Shaping an antibody Fv against a SnoaL-like protein

The target is a bacterial SnoaL-like domain-containing protein: MPSHSRDLVQHAWKEFASHDADRIAAVFTEDAEWLAPPGNATALALDCPSHLIGRQAIARFLAEDFPRLFVRDVTVTFHGFHADGDRVVVEETMTATLADGKHYANDYCLVFHLRDGLIHRVREYLDTARGHHMIFGSTA

The starting binder is an antibody Fv with heavy and light variable domains: VH: QVQLVQSGAEVKKPGASVKVSCKAFGYIDISRKMHWVRQAPGQGLEWVGWIILKNGVTRYAQKFQGRVTMTRDTSISTAYMELSRLRSDDTAVYYCARRSPDPDIKGLFYWGQGTMVTVSS VL: DIQMTQSPSSVSASVGDRVTIACQASQSVRSFLNWYQQRPGKAPQLLIYKANNLLSGVPSRFSGSGSGTDFTLTINSLQPEDFATYYCQQYYALPLTFGGGTKLEIK

Predicted complex (target, then binder):
Amino acid sequence: MPSHSRDLVQHAWKEFASHDADRIAAVFTEDAEWLAPPGNATALALDCPSHLIGRQAIARFLAEDFPRLFVRDVTVTFHGFHADGDRVVVEETMTATLADGKHYANDYCLVFHLRDGLIHRVREYLDTARGHHMIFGSTA
Amino acid sequence: QVQLVQSGAEVKKPGASVKVSCKAFGYIDISRKMHWVRQAPGQGLEWVGWIILKNGVTRYAQKFQGRVTMTRDTSISTAYMELSRLRSDDTAVYYCARRSPDPDIKGLFYWGQGTMVTVSS
Amino acid sequence: DIQMTQSPSSVSASVGDRVTIACQASQSVRSFLNWYQQRPGKAPQLLIYKANNLLSGVPSRFSGSGSGTDFTLTINSLQPEDFATYYCQQYYALPLTFGGGTKLEIK
């Protein structure tokens, strides 16, 4: 159901923004996984895994760890929600103020895989070079 | 099980530099940080900075910016901290430390034995 | 920088006593606070992570509480081996900062 899958992911994104771990966890299957690029700067900066296993790990990251790096002015601009069966592709730009006061902006493509009306897997793609530069700055 | 073994005690004159090493034995995740913490005699703990072993990215406490350099050699599982233009108030035990591999435990779990650096004229 | 203030700076107590140590942050650190024990001549050892989680192998007489700016370490039924200095440490923001320490002396 393309429209149903799209609506589920749109609802889930509202829950991600809640900063409430229980509300966030409720949109995932118990064994859900979130796969971000290995060695990405966000994971390194926050001392978190890039591959989150289980809904509680995902919820803790979104509710507790994410705000330690992206501390204010978090804005997500959506460019598309593209559904095909149980998969939803989301194109978005996120801007924020980093913990050190610098501006962050990056472009993301997230692929959601649904199971039984819940998110079972998220594959996160982004410009990792831009992420590294914006979070850690240039190396000499 | 990880063990951190540091280089031996050093006695230095003001204005000199010191380079302390910290060798890791056992498995280490090179994508994670090696921290350095110092403690002057009879004083509390003071964070100096960290280095990400995989890519060499560092962060230093502002107090040490410009005088501290952290480096690593992943081929021998060793991190280094160099402090330059030493002053008598740099006299301290310098520790390397790492967190647990458990992603929920972000406190400093593995500590080296400490390296006493004495700066005296 | 987030300043961490511990009180008291020292405390004397008897075996079996309940002891509390306070730690206050200059701004909210949510629950991103650790407690360490340091015995004389030794490196610090992690006791409690994320404000109230007891590290495996640490005696159950230790507990942590608090969130935001105000935190407490409690030792129920003090034992002779608890003679040490205790440090809180926030990891919410860089630079990582420690409290000034609380020296616990057994009467």

The site mixes helices and loops. On the target, Leu44, Ala45 and Asp47 offer a hydrophobic side chain, accessible backbone and a negative charge. A helical stretch presents the charged Arg60, Glu64, Asp65 and Arg68, while Ile135 and Phe136 form a nonpolar patch. Antibody residues are always marked heavy or light, and are numbered sequentially along each chain. Every structure here is computed, and every verdict on binding is a prediction drawn from scoring a modeled interface, with nothing measured.

The first mutant combines heavy R99D with light R30E and is predicted to be strongly deleterious. In the start, heavy Arg99 in CDR-H3 lies against target Asp47, forming a salt bridge and a hydrogen bond to its backbone, while light Arg30 grazes the target around Glu64. The mutant cannot be placed with confidence. Both replacements put an acid near an acid, so repulsion is plausible, though neither can be blamed alone. The start remains the current lead.

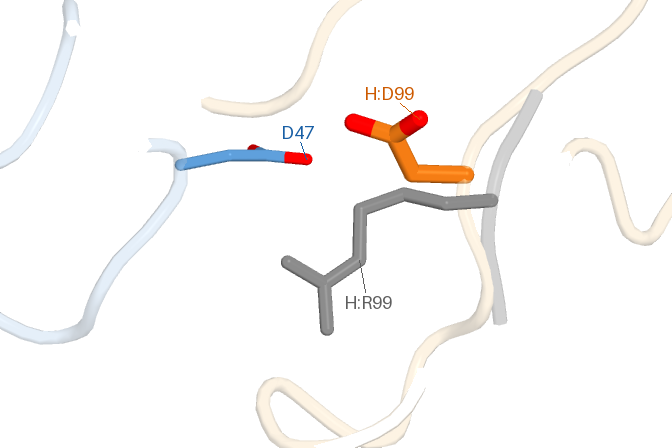
Heavy R99D is laid onto the earlier pose beside target Asp47, with the old side chain gray, the new one orange and the target blue. Only one of the repeated predictions is pictured each time, with dashes for its possible hydrogen bonds; the text goes by what most predictions agree on, which may be fewer bonds.

Heavy S31V is predicted to be neutral. The serine, in CDR-H1, only brushes target Leu44, and valine finds no consistent partner, so little seems to be lost or gained.

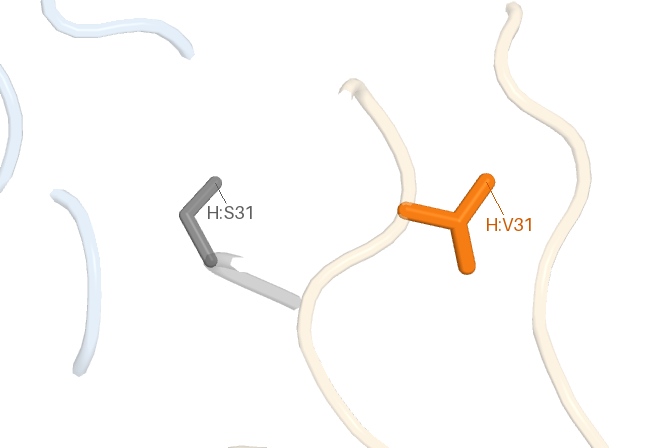
Heavy S31V is shown with the old binder laid onto the new pose and no target residue close enough to draw.

Heavy K106Y is predicted to strengthen binding. The CDR-H3 lysine sits loosely among target Leu46, Asp47, Cys48, Asp65 and Arg68. Tyrosine makes a definite hydrogen bond to Asp65, perhaps because its rigid ring holds a donor in place better than a flexible lysine can. Although light Tyr91 loses its backbone hydrogen bond to target Arg68, this mutant becomes the current lead.

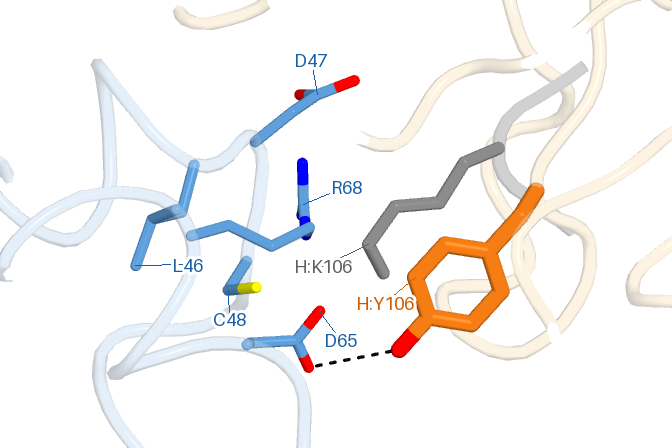
Heavy K106Y is shown among target Leu46, Asp47, Cys48, Asp65 and Arg68.

With heavy S31K, the Fv is less likely to bind, by the model. Lysine extends the serine's faint contact with target Leu44 to Pro38 and Gly39, but engages none of them firmly. These contacts do not explain the decline.

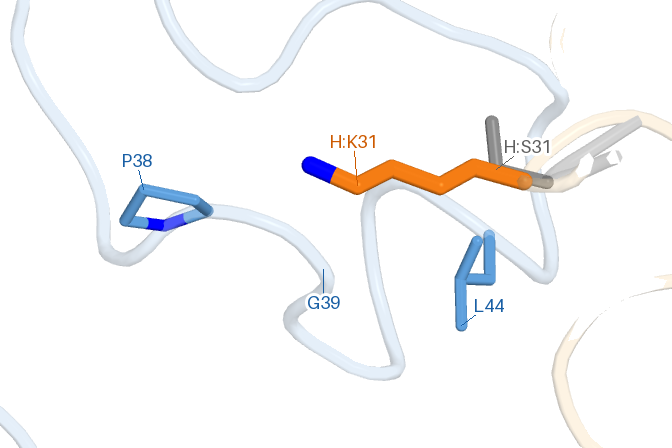
Heavy S31K appears beside target Pro38, Gly39 and Leu44.

Light F32H brings a predicted loss. The CDR-L1 phenylalanine rests against target Glu64 and Arg68. Histidine keeps that packing and adds a hydrogen bond to target Asp65, but heavy Tyr106 loses its own bond to that residue, and heavy Asp104 loses its salt bridge to target Arg60. The new polar contact may come at the expense of better ones.

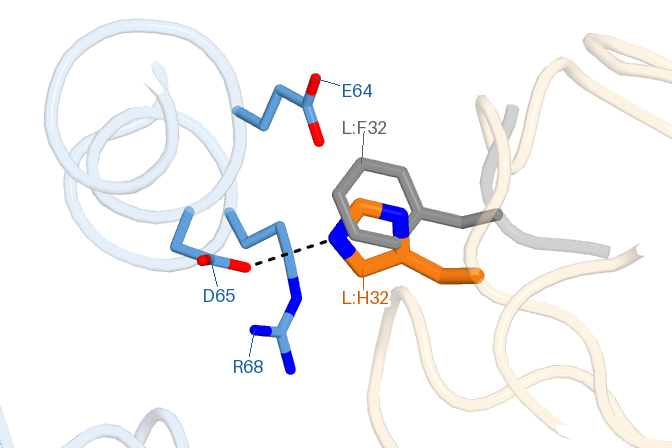
Light F32H is shown with target Glu64, Asp65 and Arg68.

Heavy S31E and heavy D104E together leave predicted binding about the same. Heavy Glu31 leans on target Leu44 more fully than serine does, and heavy Glu104 preserves the salt bridge to target Arg60. Elsewhere, light Tyr91 regains its bond to target Arg68 while light Arg30 loses one to the backbone of target Ala63. The changes may simply cancel, and neither replacement is kept.

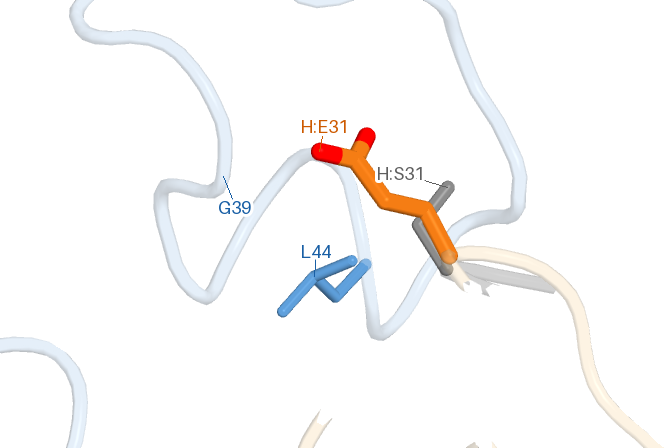
Heavy S31E is drawn next to target Gly39 and Leu44.

The mutant carrying heavy I28T and heavy K33P is inferior by the score. Heavy position 28 has no lasting contact with the target in either form. Heavy Lys33, however, donates hydrogen bonds to the backbone of target Leu44 and Ala45, which proline cannot do. Proline settles against target Asp47 instead, and heavy Arg99 loses its salt bridge there. Added contacts with target Phe136 and Arg68 apparently fail to compensate.

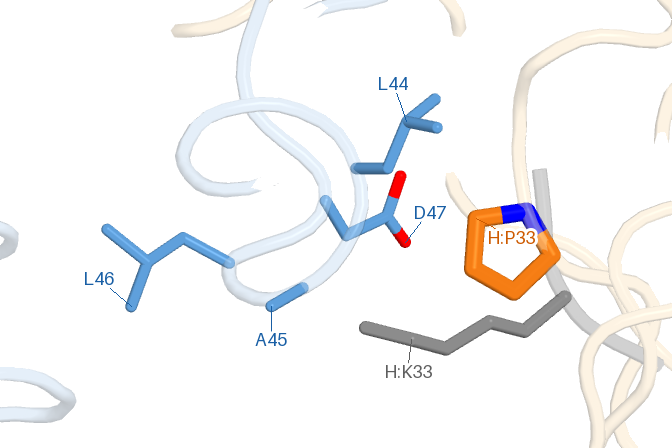
Heavy K33P is shown with target Leu44, Ala45, Leu46 and Asp47.

Pairing heavy K33E with heavy V57G gives a large predicted loss, and the model finds no reliable bound arrangement. A charged glutamate cannot donate the lysine's hydrogen bonds to the target backbone, and glycine removes the CDR-H2 side chain that covers target Phe136. Either change, or both, could be responsible.

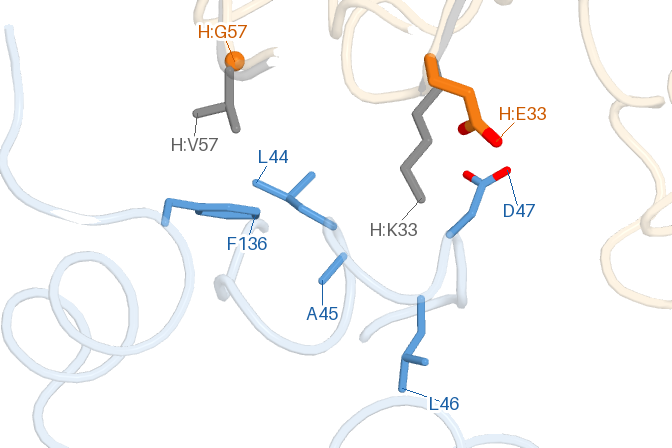
Heavy K33E and V57G are laid onto the earlier pose near target Leu44, Ala45, Leu46, Asp47 and Phe136.

Light F32N is predicted to weaken binding sharply. Where phenylalanine spans target Glu64 and Arg68, the smaller, polar asparagine only skims Arg68. Heavy Tyr106 picks up packing against target Asp47, but that is no rescue. Long charged side chains have hydrocarbon stems, and a broad nonpolar ring probably suits them well.

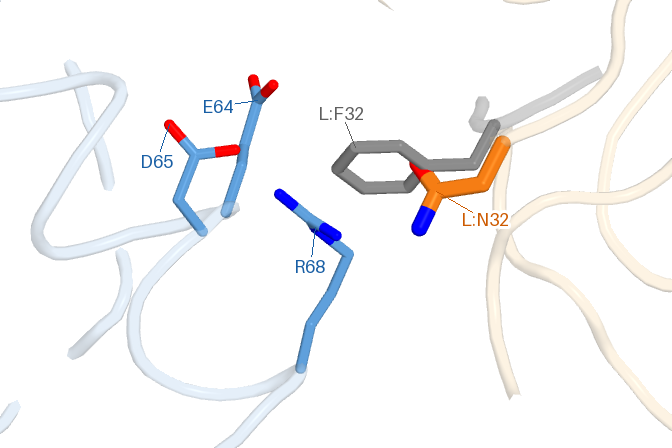
Light F32N appears with target Glu64, Asp65 and Arg68.

Light Y92P makes the Fv far less likely to bind, by the model. The CDR-L3 tyrosine lies along target Arg68. Proline removes that aromatic surface and may also distort the loop, but the modeled complex is too uncertain to separate these effects.

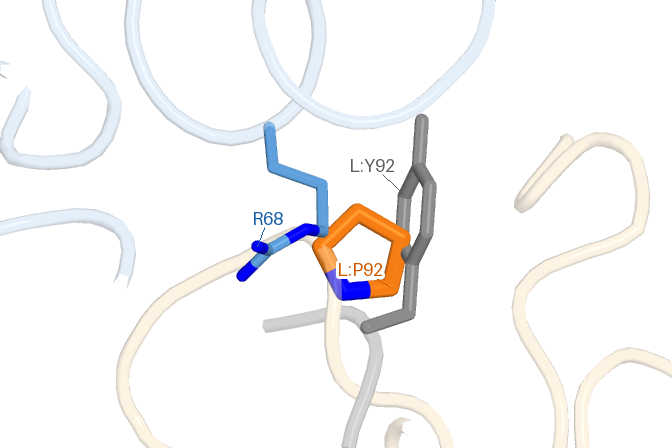
Light Y92P is shown beside target Arg68.

Light R30K with light F32P is predicted to be deleterious. Light Arg30 hydrogen bonds to the backbone of target Ala63, whereas lysine merely grazes target Pro67. Proline gives up the phenylalanine's packing, and heavy Arg99 ends up near the like charge of target Arg68. Losing the ring again looks costly, though the contacts do not make clear why this pair suffers less than asparagine alone.

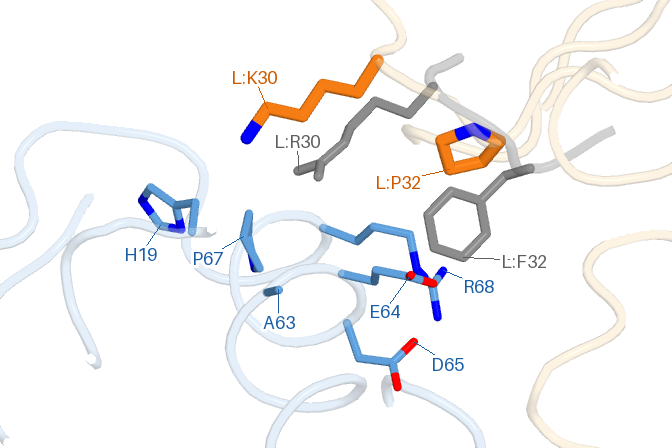
Light F32P and R30K are shown with target His19, Ala63, Glu64, Asp65, Pro67 and Arg68.

Heavy K33S plus light Y92H is far inferior by the score. Serine bonds to target Asp47 but seems too short to reach the backbone of Leu44 and Ala45, and histidine retains little of the tyrosine's contact with target Arg68. Heavy Arg99 also loses its salt bridge and sits close to Arg68. Despite some new light-chain packing, both edited positions lose their original hold, so the blame cannot be divided.

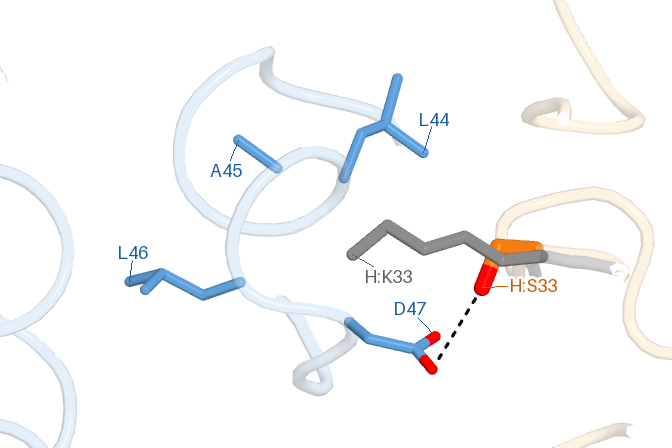
Heavy K33S is drawn with target Leu44, Ala45, Leu46 and Asp47.

Heavy S31E with heavy K33Q is predicted to be beneficial. Glutamine's amide keeps the hydrogen bonds to the backbone of target Leu44 and Ala45, and the residue adds packing and a main-chain hydrogen bond to target Asp47. Heavy Glu31 rests on Leu44 and bonds to the backbone of target Gly39. Heavy Asn55, heavy Tyr106 and light Tyr91 gain contacts with target His132, Arg60 and Arg68, respectively, although the heavy Arg99 salt bridge disappears. The earlier neutral pair containing S31E hints that glutamine matters, but no mutant isolates it. Both replacements enter the current lead.

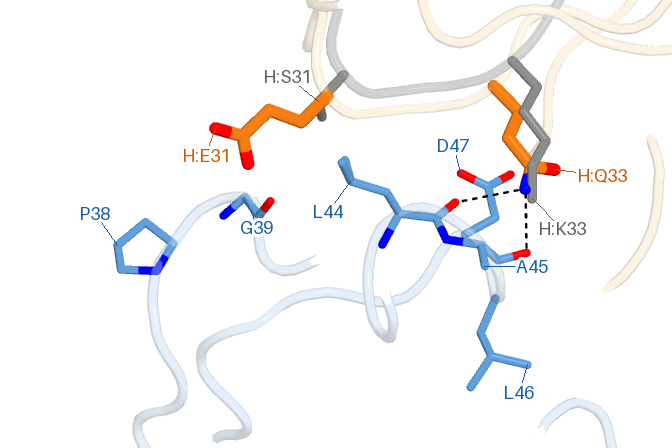
Heavy K33Q and S31E are shown with target Pro38, Gly39, Leu44, Ala45, Leu46 and Asp47.

Heavy R32K and light Y92L are jointly neutral in the prediction. Lysine keeps the arginine's salt bridge to target Asp47 and its bond to that residue's backbone, though not its packing, and leucine still covers target Arg68. Hydrogen bonds from heavy Asn55 and light Tyr91 vanish, while light Arg30 gains one to the backbone of target Glu64. Preserving charge and bulk appears sufficient here, and the current lead stays as it is.

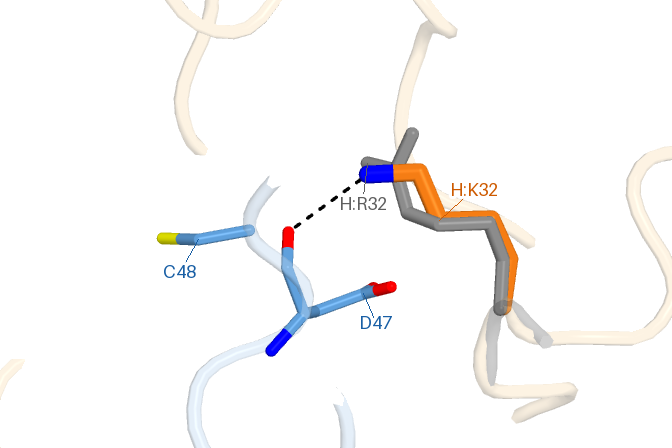
Heavy R32K appears beside target Asp47 and Cys48.

Heavy K54L with light Y91E yields a predicted gain. The CDR-H2 lysine has no stable partner, whereas leucine nestles against target Leu44, a natural hydrophobic match. Light Glu91 keeps the tyrosine's main-chain hydrogen bond to target Arg68. Its charge may complement that arginine, though no salt bridge appears. Heavy Pro103 gains a backbone bond to target Arg60, and heavy Glu31 loses its bond to target Gly39. The credit belongs to the pair, and both are kept.

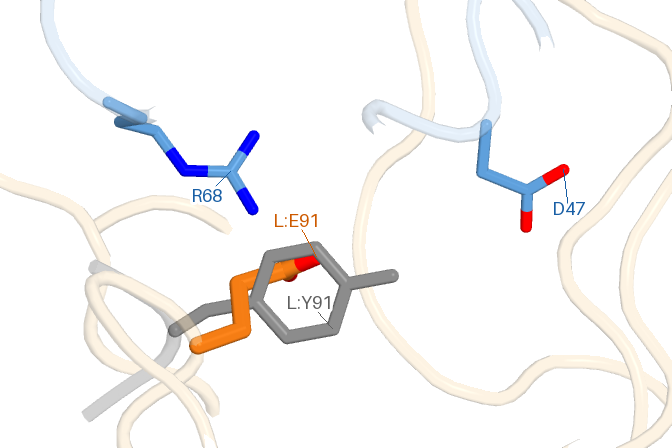
Light Y91E is shown with target Asp47 and Arg68.

The best design overall carries heavy S31E, K33Q, K54L and K106Y with light Y91E. Its interface is modeled confidently, and it is predicted to bind far better than the start.

Its sequence is: VH: QVQLVQSGAEVKKPGASVKVSCKAFGYIDIERQMHWVRQAPGQGLEWVGWIILLNGVTRYAQKFQGRVTMTRDTSISTAYMELSRLRSDDTAVYYCARRSPDPDIYGLFYWGQGTMVTVSS VL: DIQMTQSPSSVSASVGDRVTIACQASQSVRSFLNWYQQRPGKAPQLLIYKANNLLSGVPSRFSGSGSGTDFTLTINSLQPEDFATYYCQQEYALPLTFGGGTKLEIK

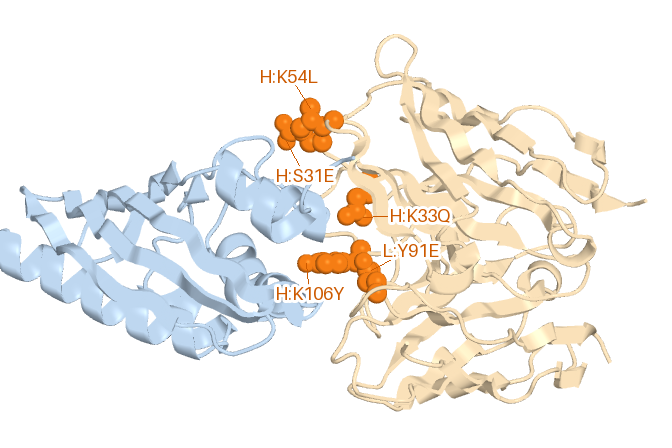
The whole final complex shows the target in pale blue and the binder in pale orange, with side chains that differ from the start as orange spheres.

Around target Leu44 to Asp47, the predictions favor a side chain at heavy 33 that can reach the backbone and donate hydrogen bonds, as glutamine does. They also favor a positive residue at heavy 32 and keeping heavy Arg99, which contacts Asp47 even without its salt bridge. Nonpolar side chains at heavy 52, 54 and 57 cover target Leu44 and Phe136 in the best model, with heavy Arg59 bonding to the backbone of target Ile135.

Along the charged helix, the predictions favor tyrosine at heavy 106 for target Asp65, an acid at heavy 104 for target Arg60, and phenylalanine at light 32 with tyrosine or leucine at light 92 against target Arg68. The best model also pairs light Lys50 with target Glu64 and accommodates glutamate at light 91. The clearest things to avoid are smaller or more polar residues at light 32, proline at light 92 and lysine at heavy 31. Paired replacements also argue, less directly, against placing acids opposite target Asp47 and Glu64 or giving up the hydrogen bonds from heavy 33 to the target backbone.